# An antibody Fv against UPF0213 protein VNG_2274C

Our target is UPF0213 protein VNG_2274C, or possibly one domain of it: MHHVYVIECSDGTYYTGYTTDVQRRVAEHNAGDGAKYTRGRTPVTLRHTESFDSKSEAMRREYRIKQLSRAQKEALF

Our starting antibody, with VH and VL each numbered sequentially, is: VH: QVQLVESGGGLVKPGGSLRLSCVSSGFTLSKSEISWVRQAPGGGLEWVANIYVKVGFAYYVDSVKGRFTSSRDNTKNSLFLQLNSLRAEDTGIYYCTRSYGDDFNWGQGTLVTVSS VL: DVVLTQSPLSLPVILGQPASISCRSSQSLVLGDGDVFLNWFQQRPGQSPRRLIYKASNLDSGVPERFSGSGSGTDFTLEISRVEAEDVGIYYCMQDLVELDTFGQGTKVEIK

Backbone model:
Amino acid sequence: MHHVYVIECSDGTYYTGYTTDVQRRVAEHNAGDGAKYTRGRTPVTLRHTESFDSKSEAMRREYRIKQLSRAQKEALF
Amino acid sequence: QVQLVESGGGLVKPGGSLRLSCVSSGFTLSKSEISWVRQAPGGGLEWVANIYVKVGFAYYVDSVKGRFTSSRDNTKNSLFLQLNSLRAEDTGIYYCTRSYGDDFNWGQGTLVTVSS
Amino acid sequence: DVVLTQSPLSLPVILGQPASISCRSSQSLVLGDGDVFLNWFQQRPGQSPRRLIYKASNLDSGVPERFSGSGSGTDFTLEISRVEAEDVGIYYCMQDLVELDTFGQGTKVEIK
Repeated sequence: MHHVYVIECSDGTYYTGYTTDVQRRVAEHNAGDGAKYTRGRTPVTLRHTESFDSKSEAMRREYRIKQLSRAQKEALF
Repeated sequence: QVQLVESGGGLVKPGGSLRLSCVSSGFTLSKSEISWVRQAPGGGLEWVANIYVKVGFAYYVDSVKGRFTSSRDNTKNSLFLQLNSLRAEDTGIYYCTRSYGDDFNWGQGTLVTVSS
Repeated sequence: DVVLTQSPLSLPVILGQPASISCRSSQSLVLGDGDVFLNWFQQRPGQSPRRLIYKASNLDSGVPERFSGSGSGTDFTLEISRVEAEDVGIYYCMQDLVELDTFGQGTKVEIK
């Protein structure tokens, strides 16, 4: 199962990512082992997830969510 | 067997409203991406709206934002597209489409004519 | 917005001969895992469109093998190896990577 997620960083900004295990990935972000962007912006909070049968569908959706404005992302929550 | 059937088209004056429906069978609506695509008379295809049914979110082409709104029948495999403040340039055949995995399906279309 | 430009817009063809349609995207349609988000549709006179090709080169179910797609990045091609009378219609490329999805202008294929 493939997941797209949106987390809220400690500075109130959002980060969109892809994973096969959302709980593990959020823990990695909070441990400083996540993305470059989220280092120094912990703790992070999970705000949104979407699940897909294929990696291709998940990656396409991740790309599309990354293009959303802040207000559009908040509408997903 | 997957089917999509559009209805609700008709003749209206500029500024009028219509409600289109997309009735689906043979698949679970909430697991699919549903879209609306229109075609002006003698013209090309234009993507109008993408509907993410599971999350309750929709994207619209700029020319219809604020005028067109998607909604869902809670108990049925039906999506609706409310067309408000219609303009002559909205005239065309409106298709609903379904995407799921490697599958892609078109309905037969419903005609919307906006004319004085 | 992604603009797809088809060439030619009108394509007179000879039965039994090959035909080719180009589609150029204003930006890359390839993601990092190599997947390509370019599709081809056919609309016969008086009918709803149908998909022929997805992810640039995969034939959709029930589509004759005389149709093939190729390309990556920004340049894509639809080919018909031997044109048949039933191939008359309008052909559209479509991208489904960048929201909102967009179509090319269409290429009208007609028999000489």

Every structure and binding outcome you'll meet here comes from computation, and none is measured.

## CDR-L3, CDR-H2 and the target's arginines

We begin with VL aspartate 96 to glutamate, together with VL leucine 97 to glutamine. I'd call this mutant a heavy loser for predicted binding. In the starting design, the backbone of VL Asp96 hydrogen-bonds to target Arg60 and Arg64, while VL Leu97 rests against target Tyr63 and offers its own backbone to Arg64. The mutant can't be placed on the target with confidence, so we have no new contacts to read, and we can't divide the blame. The starting design remains the current lead.

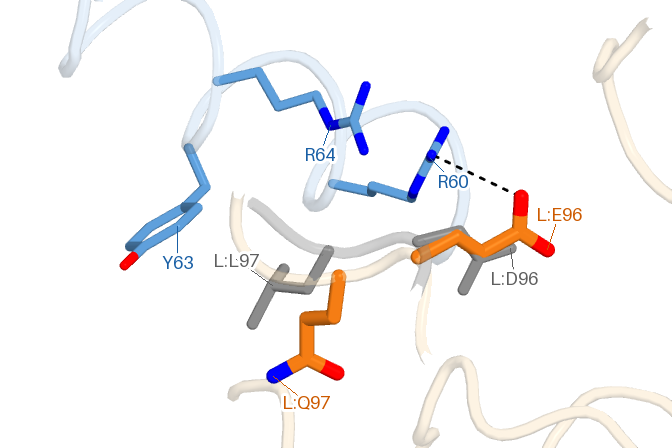
VL aspartate 96 to glutamate and leucine 97 to glutamine near target Arg60, Tyr63 and Arg64, with old side chains gray, new ones orange and target residues blue. Only one of the repeated predictions is pictured each time, with dashes for its possible hydrogen bonds; the text goes by what most predictions agree on, which may be fewer bonds.

Next door is VL valine 98 to leucine. The bottom line is poorer predicted binding. Valine sits against target Tyr63, and the longer leucine keeps that contact while also reaching target Gln67. That sounds useful, so the contacts don't explain the decline. Valine stays.

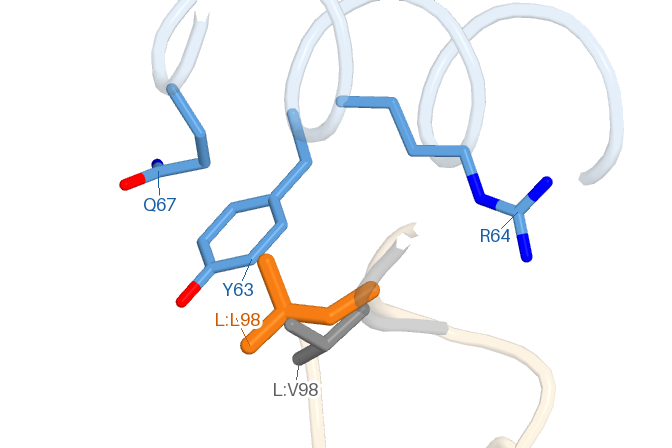
VL valine 98 to leucine, with target Tyr63, Arg64 and Gln67.

Now take VH tyrosine 52 to aspartate with VL aspartate 33 to tyrosine. The pair is predicted to make a looser binder than the current lead. VH Tyr52, in CDR-H2, lies along target Arg61 and hydrogen-bonds to Arg64, and aspartate trades this for a salt bridge to Arg61. In CDR-L1, VL Asp33 leans on target Met59, whereas the tyrosine only grazes target Met59 and Lys55.

VL Lys55 does gain a salt bridge to target Glu57. But VH Val55 comes away from target His48 and Glu50, and VH Tyr100 loses its hydrogen bond to target Asp53. The new charge pairs apparently don't cover the losses, and we keep neither substitution.

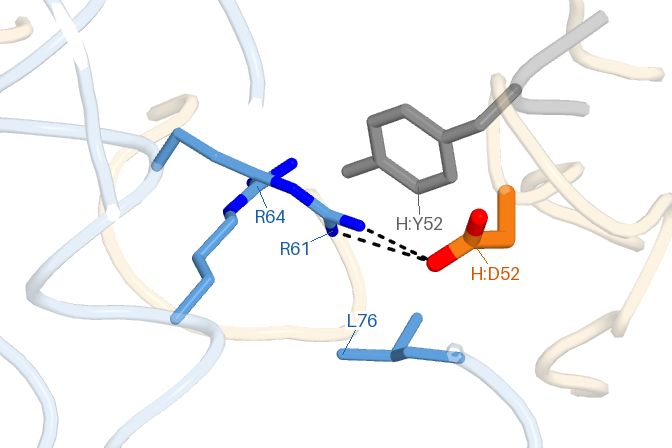
VH tyrosine 52 to aspartate, with target Arg61, Arg64 and Leu76.

The mutant carrying VL aspartate 96 to asparagine is expected to bind the target better. Both residues make the same backbone hydrogen bonds to target Arg60 and Arg64, so the contacts give us no direct reason. Perhaps a neutral side chain of the same size sits more comfortably in a loop that already holds the acidic VL Glu99 and Asp101. This mutant becomes the current lead.

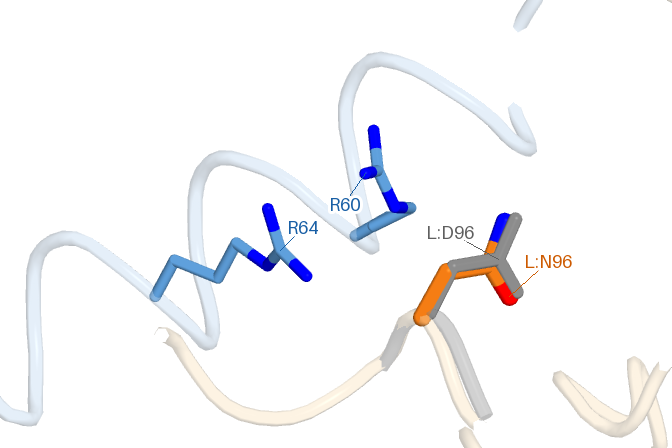
VL aspartate 96 to asparagine, with target Arg60 and Arg64.

## Along the target's helix, from Ser56 to Arg64

If we apply VH tyrosine 52 to aspartate along with VL phenylalanine 37 to tyrosine, predicted binding goes down sharply. VH Asp52 again swaps the ring's packing and hydrogen bond for a salt bridge to target Arg61, and VH Val55 again leaves target Glu50. VL Tyr37 keeps the phenylalanine's contact with target Arg60 and adds a hydrogen bond to the backbone of target Ser56. VH Glu33 even picks up a salt bridge to target Arg64. I suspect VH Asp52, since it appears in two mutants predicted to be weaker, but neither isolates it. Both substitutions are dropped.

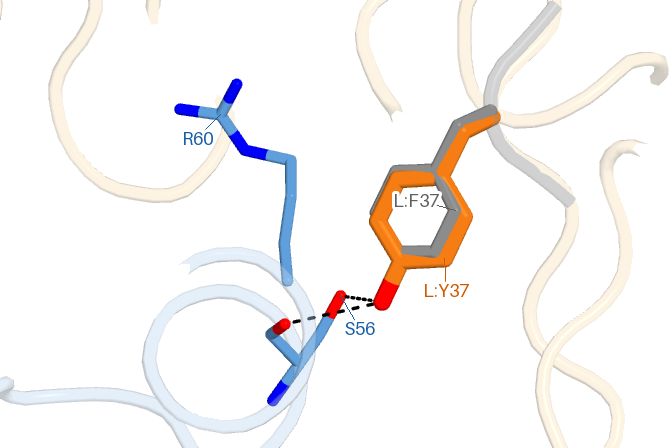
VL phenylalanine 37 to tyrosine, with target Ser56 and Arg60.

I'd call VL aspartate 33 to asparagine neutral for predicted binding. In the current lead, this aspartate only brushes target Lys55, and the asparagine settles against target Met59. With no salt bridge to lose, the charge here seems to matter little. We stay with aspartate.

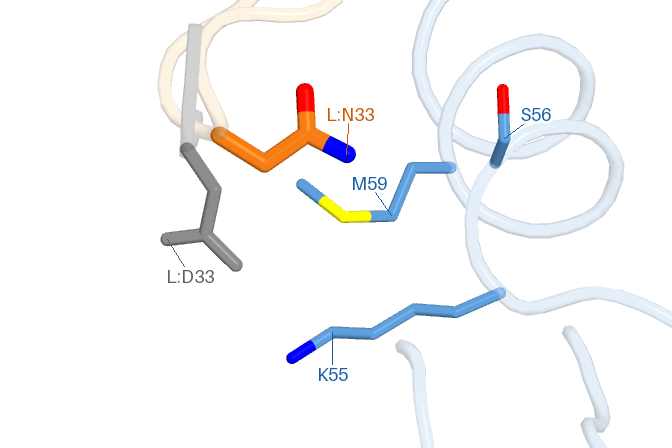
VL aspartate 33 to asparagine, with target Lys55, Ser56 and Met59.

For VL leucine 97 to phenylalanine, the bottom line is much poorer predicted binding. Locally, little changes: the ring still meets target Tyr63, and the backbone still bonds to target Arg64. But look at the neighbours. VL Leu31 loses Tyr63, and VL Lys55 loses its hydrogen bond to target Ser56. My inference is that the larger ring disturbs how VL sits on the helix. Leucine stays.

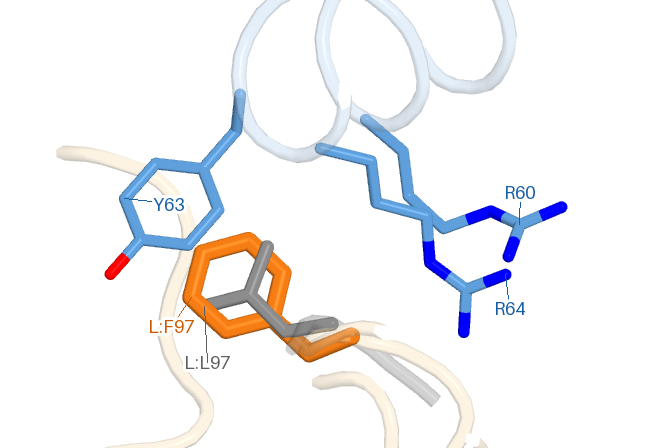
VL leucine 97 to phenylalanine, with target Arg60, Tyr63 and Arg64.

VH glycine 101 to isoleucine, combined with VL glycine 32 to serine, is predicted to give us a tighter binder. VH Gly101, in CDR-H3, has no side chain and hardly reaches target Glu57. Isoleucine nestles against target Ser56, Glu57 and Arg60 and makes a backbone hydrogen bond to Glu57, and VH Tyr100 now contacts Glu57 too. VL residue 32 only skims target Met59, before and after.

Glutamate and arginine have hydrocarbon stems beneath their charged tips, and an isoleucine can pack against those. That makes it the more plausible contributor, though we never see it alone. Both substitutions enter the current lead.

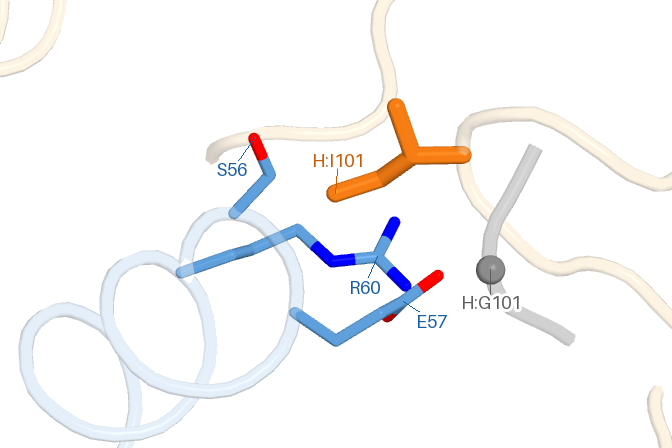
VH glycine 101 to isoleucine, with target Ser56, Glu57 and Arg60 and the old binder laid onto the new pose.

## The surroundings of target Tyr63 and Arg64

On this background, the VL valine 98 to leucine mutant is predicted to bind worse. Valine now sits at the fringe of target Tyr63 and Arg64, and leucine makes firmer contact with Tyr63. Once more, the contacts don't account for the result, and touching more of the target is no guarantee of a gain. We keep valine.

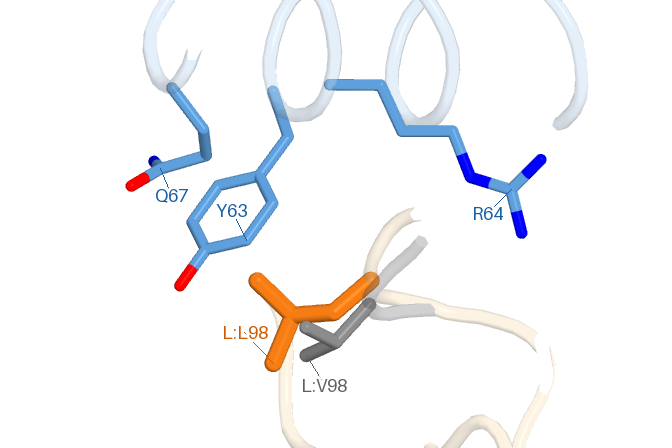
VL valine 98 to leucine, with target Tyr63, Arg64 and Gln67.

If we change VH tyrosine 52 to phenylalanine, predicted binding falls steeply. This is a clean comparison, because only a hydroxyl is removed. The ring still lies on target Arg61, but the hydrogen bond to target Arg64 is gone. VH Glu33 also loses its salt bridge to target Arg60, although it escapes the like charge of target Glu57, and VH Val55 slips off target Glu50. The hydroxyl may therefore help position much of VH, which fits the aspartate mutants as well. Tyrosine stays.

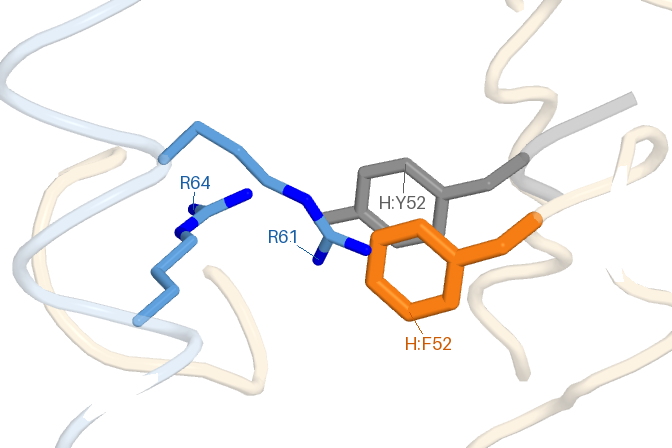
VH tyrosine 52 to phenylalanine, with target Arg61 and Arg64.

I'd call VL valine 98 to leucine plus VL glutamate 99 to glutamine a loser for predicted binding. Leucine again turns a glancing contact with target Tyr63 into a closer one. Glutamine still lies against target Arg64, but offers a hydrogen bond where glutamate offers a salt bridge. Since the leucine is unfavorable by itself, we can't conclude that the lost charge is costly. The current lead is unchanged.

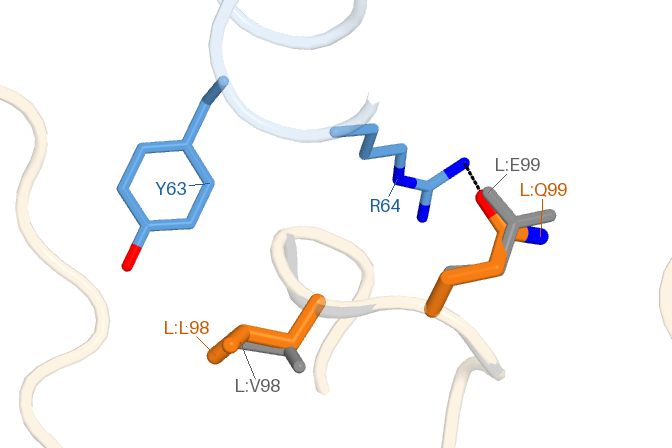
VL glutamate 99 to glutamine and valine 98 to leucine, with target Tyr63 and Arg64.

## The target's strand and the helical face

Now consider VH valine 55 to tyrosine with VH tyrosine 100 to leucine. Here the bottom line is improved predicted binding. VH Val55 touches target His48 and Glu50 on a strand. Tyrosine keeps Glu50 and hydrogen-bonds to the backbone of target Ser51, plausibly because it has both the reach and the polar tip that valine lacks. VH Phe57 takes over the contact with His48, and VH Tyr59 gains a hydrogen bond to target Arg61.

In CDR-H3, VH Leu100 rests on target Glu57 just as the tyrosine does. The visible gains are in CDR-H2, but the substitutions arrive together and share the credit. This is now the current lead.

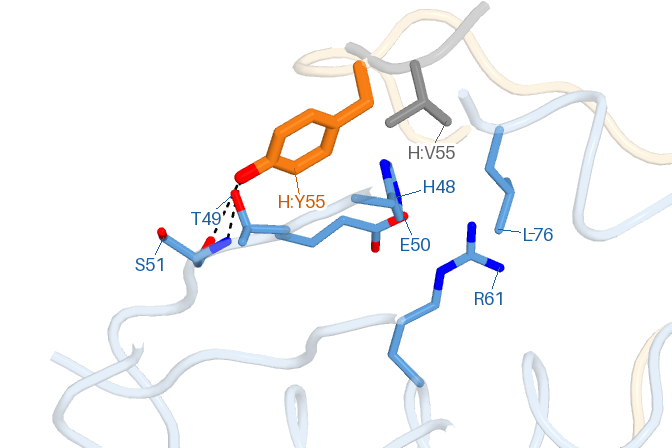
VH valine 55 to tyrosine, with target His48, Thr49, Glu50, Ser51, Arg61 and Leu76.

VL glutamate 99 to glutamine, on its own, is expected to make the binder neither tighter nor looser. The salt bridge to target Arg64 goes, while the packing against it remains. VL Asp101 also pairs with that arginine in the current lead, which may make this charge dispensable. It also suggests that VL Leu98 is the trouble in the earlier pairing. We retain glutamate.

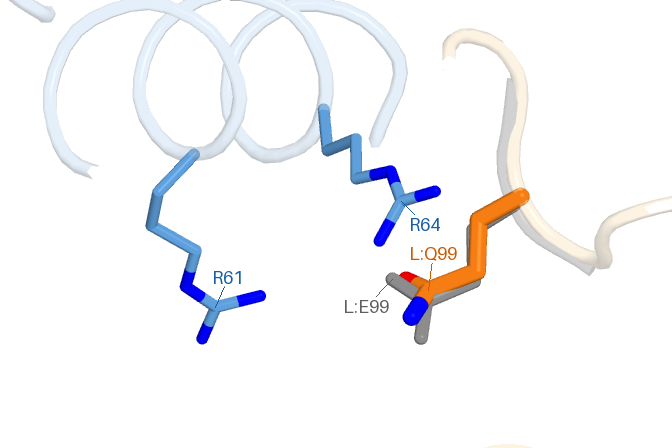
VL glutamate 99 to glutamine, with target Arg61 and Arg64.

The mutant with VH phenylalanine 57 to asparagine and VH tyrosine 59 to aspartate is predicted to bind worse. VH Phe57 spans target His48 and Leu76, while asparagine holds only Leu76. VH Tyr59 hydrogen-bonds to target Arg61, while aspartate finds no lasting partner despite its complementary charge. Short polar side chains seem to lack the reach needed here, though we can't separate the two effects. Both rings stay.

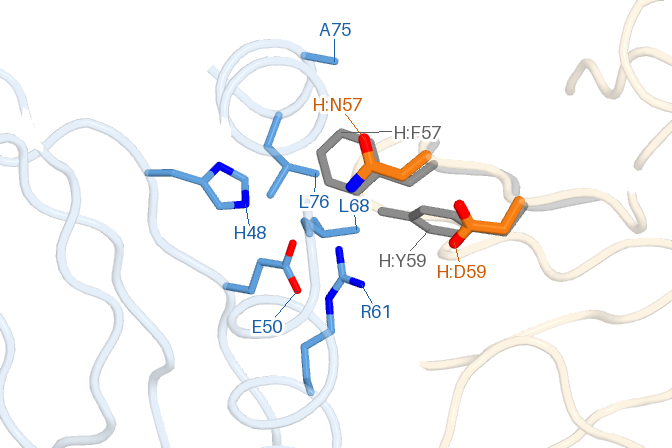
VH phenylalanine 57 to asparagine and tyrosine 59 to aspartate, with target His48, Glu50, Arg61, Leu68, Ala75 and Leu76.

If we change VL leucine 97 to aspartate, predicted binding drops a long way. Leucine supplies a nonpolar surface for target Tyr63 and a backbone hydrogen bond to target Arg64, and with aspartate no reliable binding arrangement emerges. Taken with the phenylalanine and the glutamine-containing mutant, this suggests the site is particular about both shape and nonpolar character. We keep leucine.

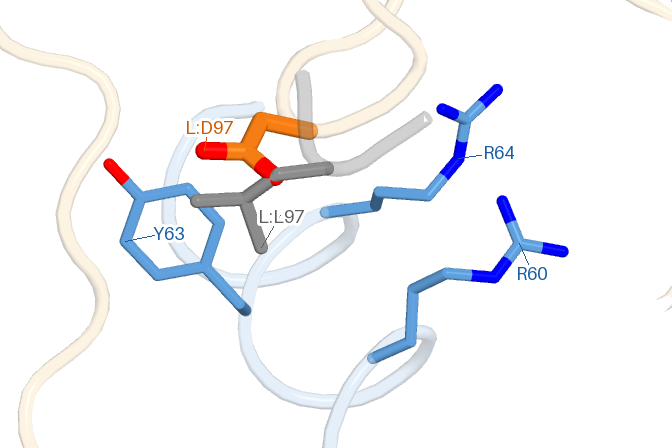
VL leucine 97 to aspartate, with target Arg60, Tyr63 and Arg64.

I'd call VH tyrosine 55 to glutamate with VL leucine 31 to tyrosine a loser for predicted binding. VH Glu55 still touches target Glu50, but puts two negative charges close together and gives up the hydrogen bond to the backbone of target Ser51. VL Tyr31 keeps the leucine's contacts with target Met59 and Tyr63, while VL Asp33 loses Met59. Repulsion is a reasonable suspect, although the bulkier ring could contribute. Neither substitution is kept.

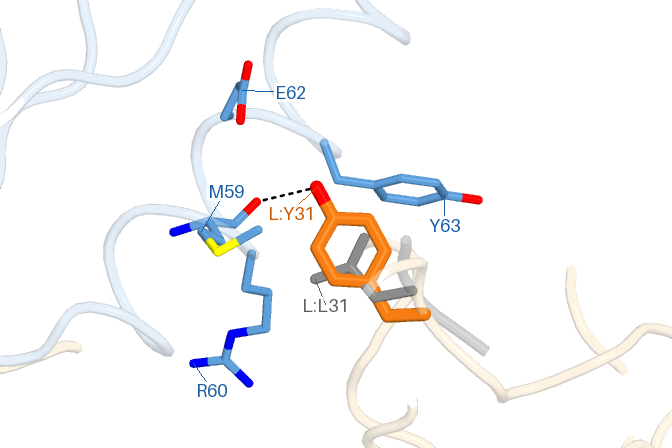
VL leucine 31 to tyrosine, with target Met59, Arg60, Glu62 and Tyr63.

## What this target wants

The best design overall carries VH valine 55 to tyrosine, tyrosine 100 to leucine and glycine 101 to isoleucine, plus VL glycine 32 to serine and aspartate 96 to asparagine. It is predicted to bind far better than the starting antibody, and its interface is modelled with confidence.

Here is its sequence: VH: QVQLVESGGGLVKPGGSLRLSCVSSGFTLSKSEISWVRQAPGGGLEWVANIYVKYGFAYYVDSVKGRFTSSRDNTKNSLFLQLNSLRAEDTGIYYCTRSLIDDFNWGQGTLVTVSS VL: DVVLTQSPLSLPVILGQPASISCRSSQSLVLSDGDVFLNWFQQRPGQSPRRLIYKASNLDSGVPERFSGSGSGTDFTLEISRVEAEDVGIYYCMQNLVELDTFGQGTKVEIK

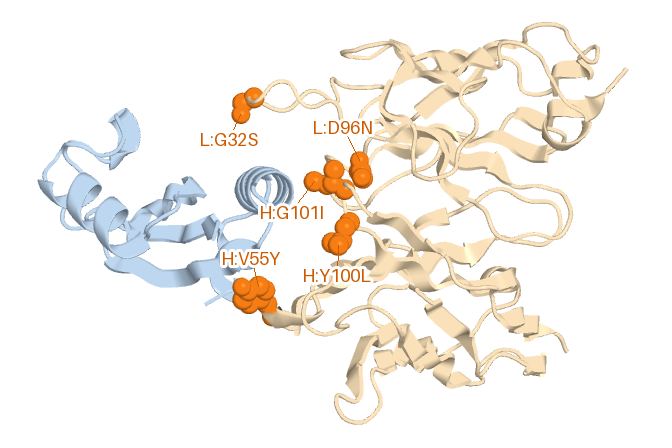
The whole final complex, with the target pale blue, the binder pale orange and the side chains that differ from the start as orange spheres.

The predictions favor a binder built around the target's helical Arg60, Arg61, Tyr63 and Arg64. The clearest preferences are for VH Tyr52, with both its ring and its hydroxyl, and for a medium-sized aliphatic residue at VL 97, namely leucine. Neutral asparagine is favored at VL 96, whose backbone meets Arg60 and Arg64. VH Glu33 and VL Asp101 supply salt bridges to those arginines, while the charges at VL 33 and VL 99 look optional.

Around that core, with the caution that the evidence comes from paired substitutions, the predictions favor aliphatic side chains at VH 100 and 101 against target Glu57, and aromatic ones at VH 55, 57 and 59 toward the target's strand, Leu76 and Arg61.

They disfavor removing the VH Tyr52 hydroxyl, making VL 97 polar or aromatic, and lengthening VL Val98 to leucine. More tentatively, they argue against placing an acid beside target Glu50, and against trading a well-seated ring for a short aspartate just because a target arginine is nearby.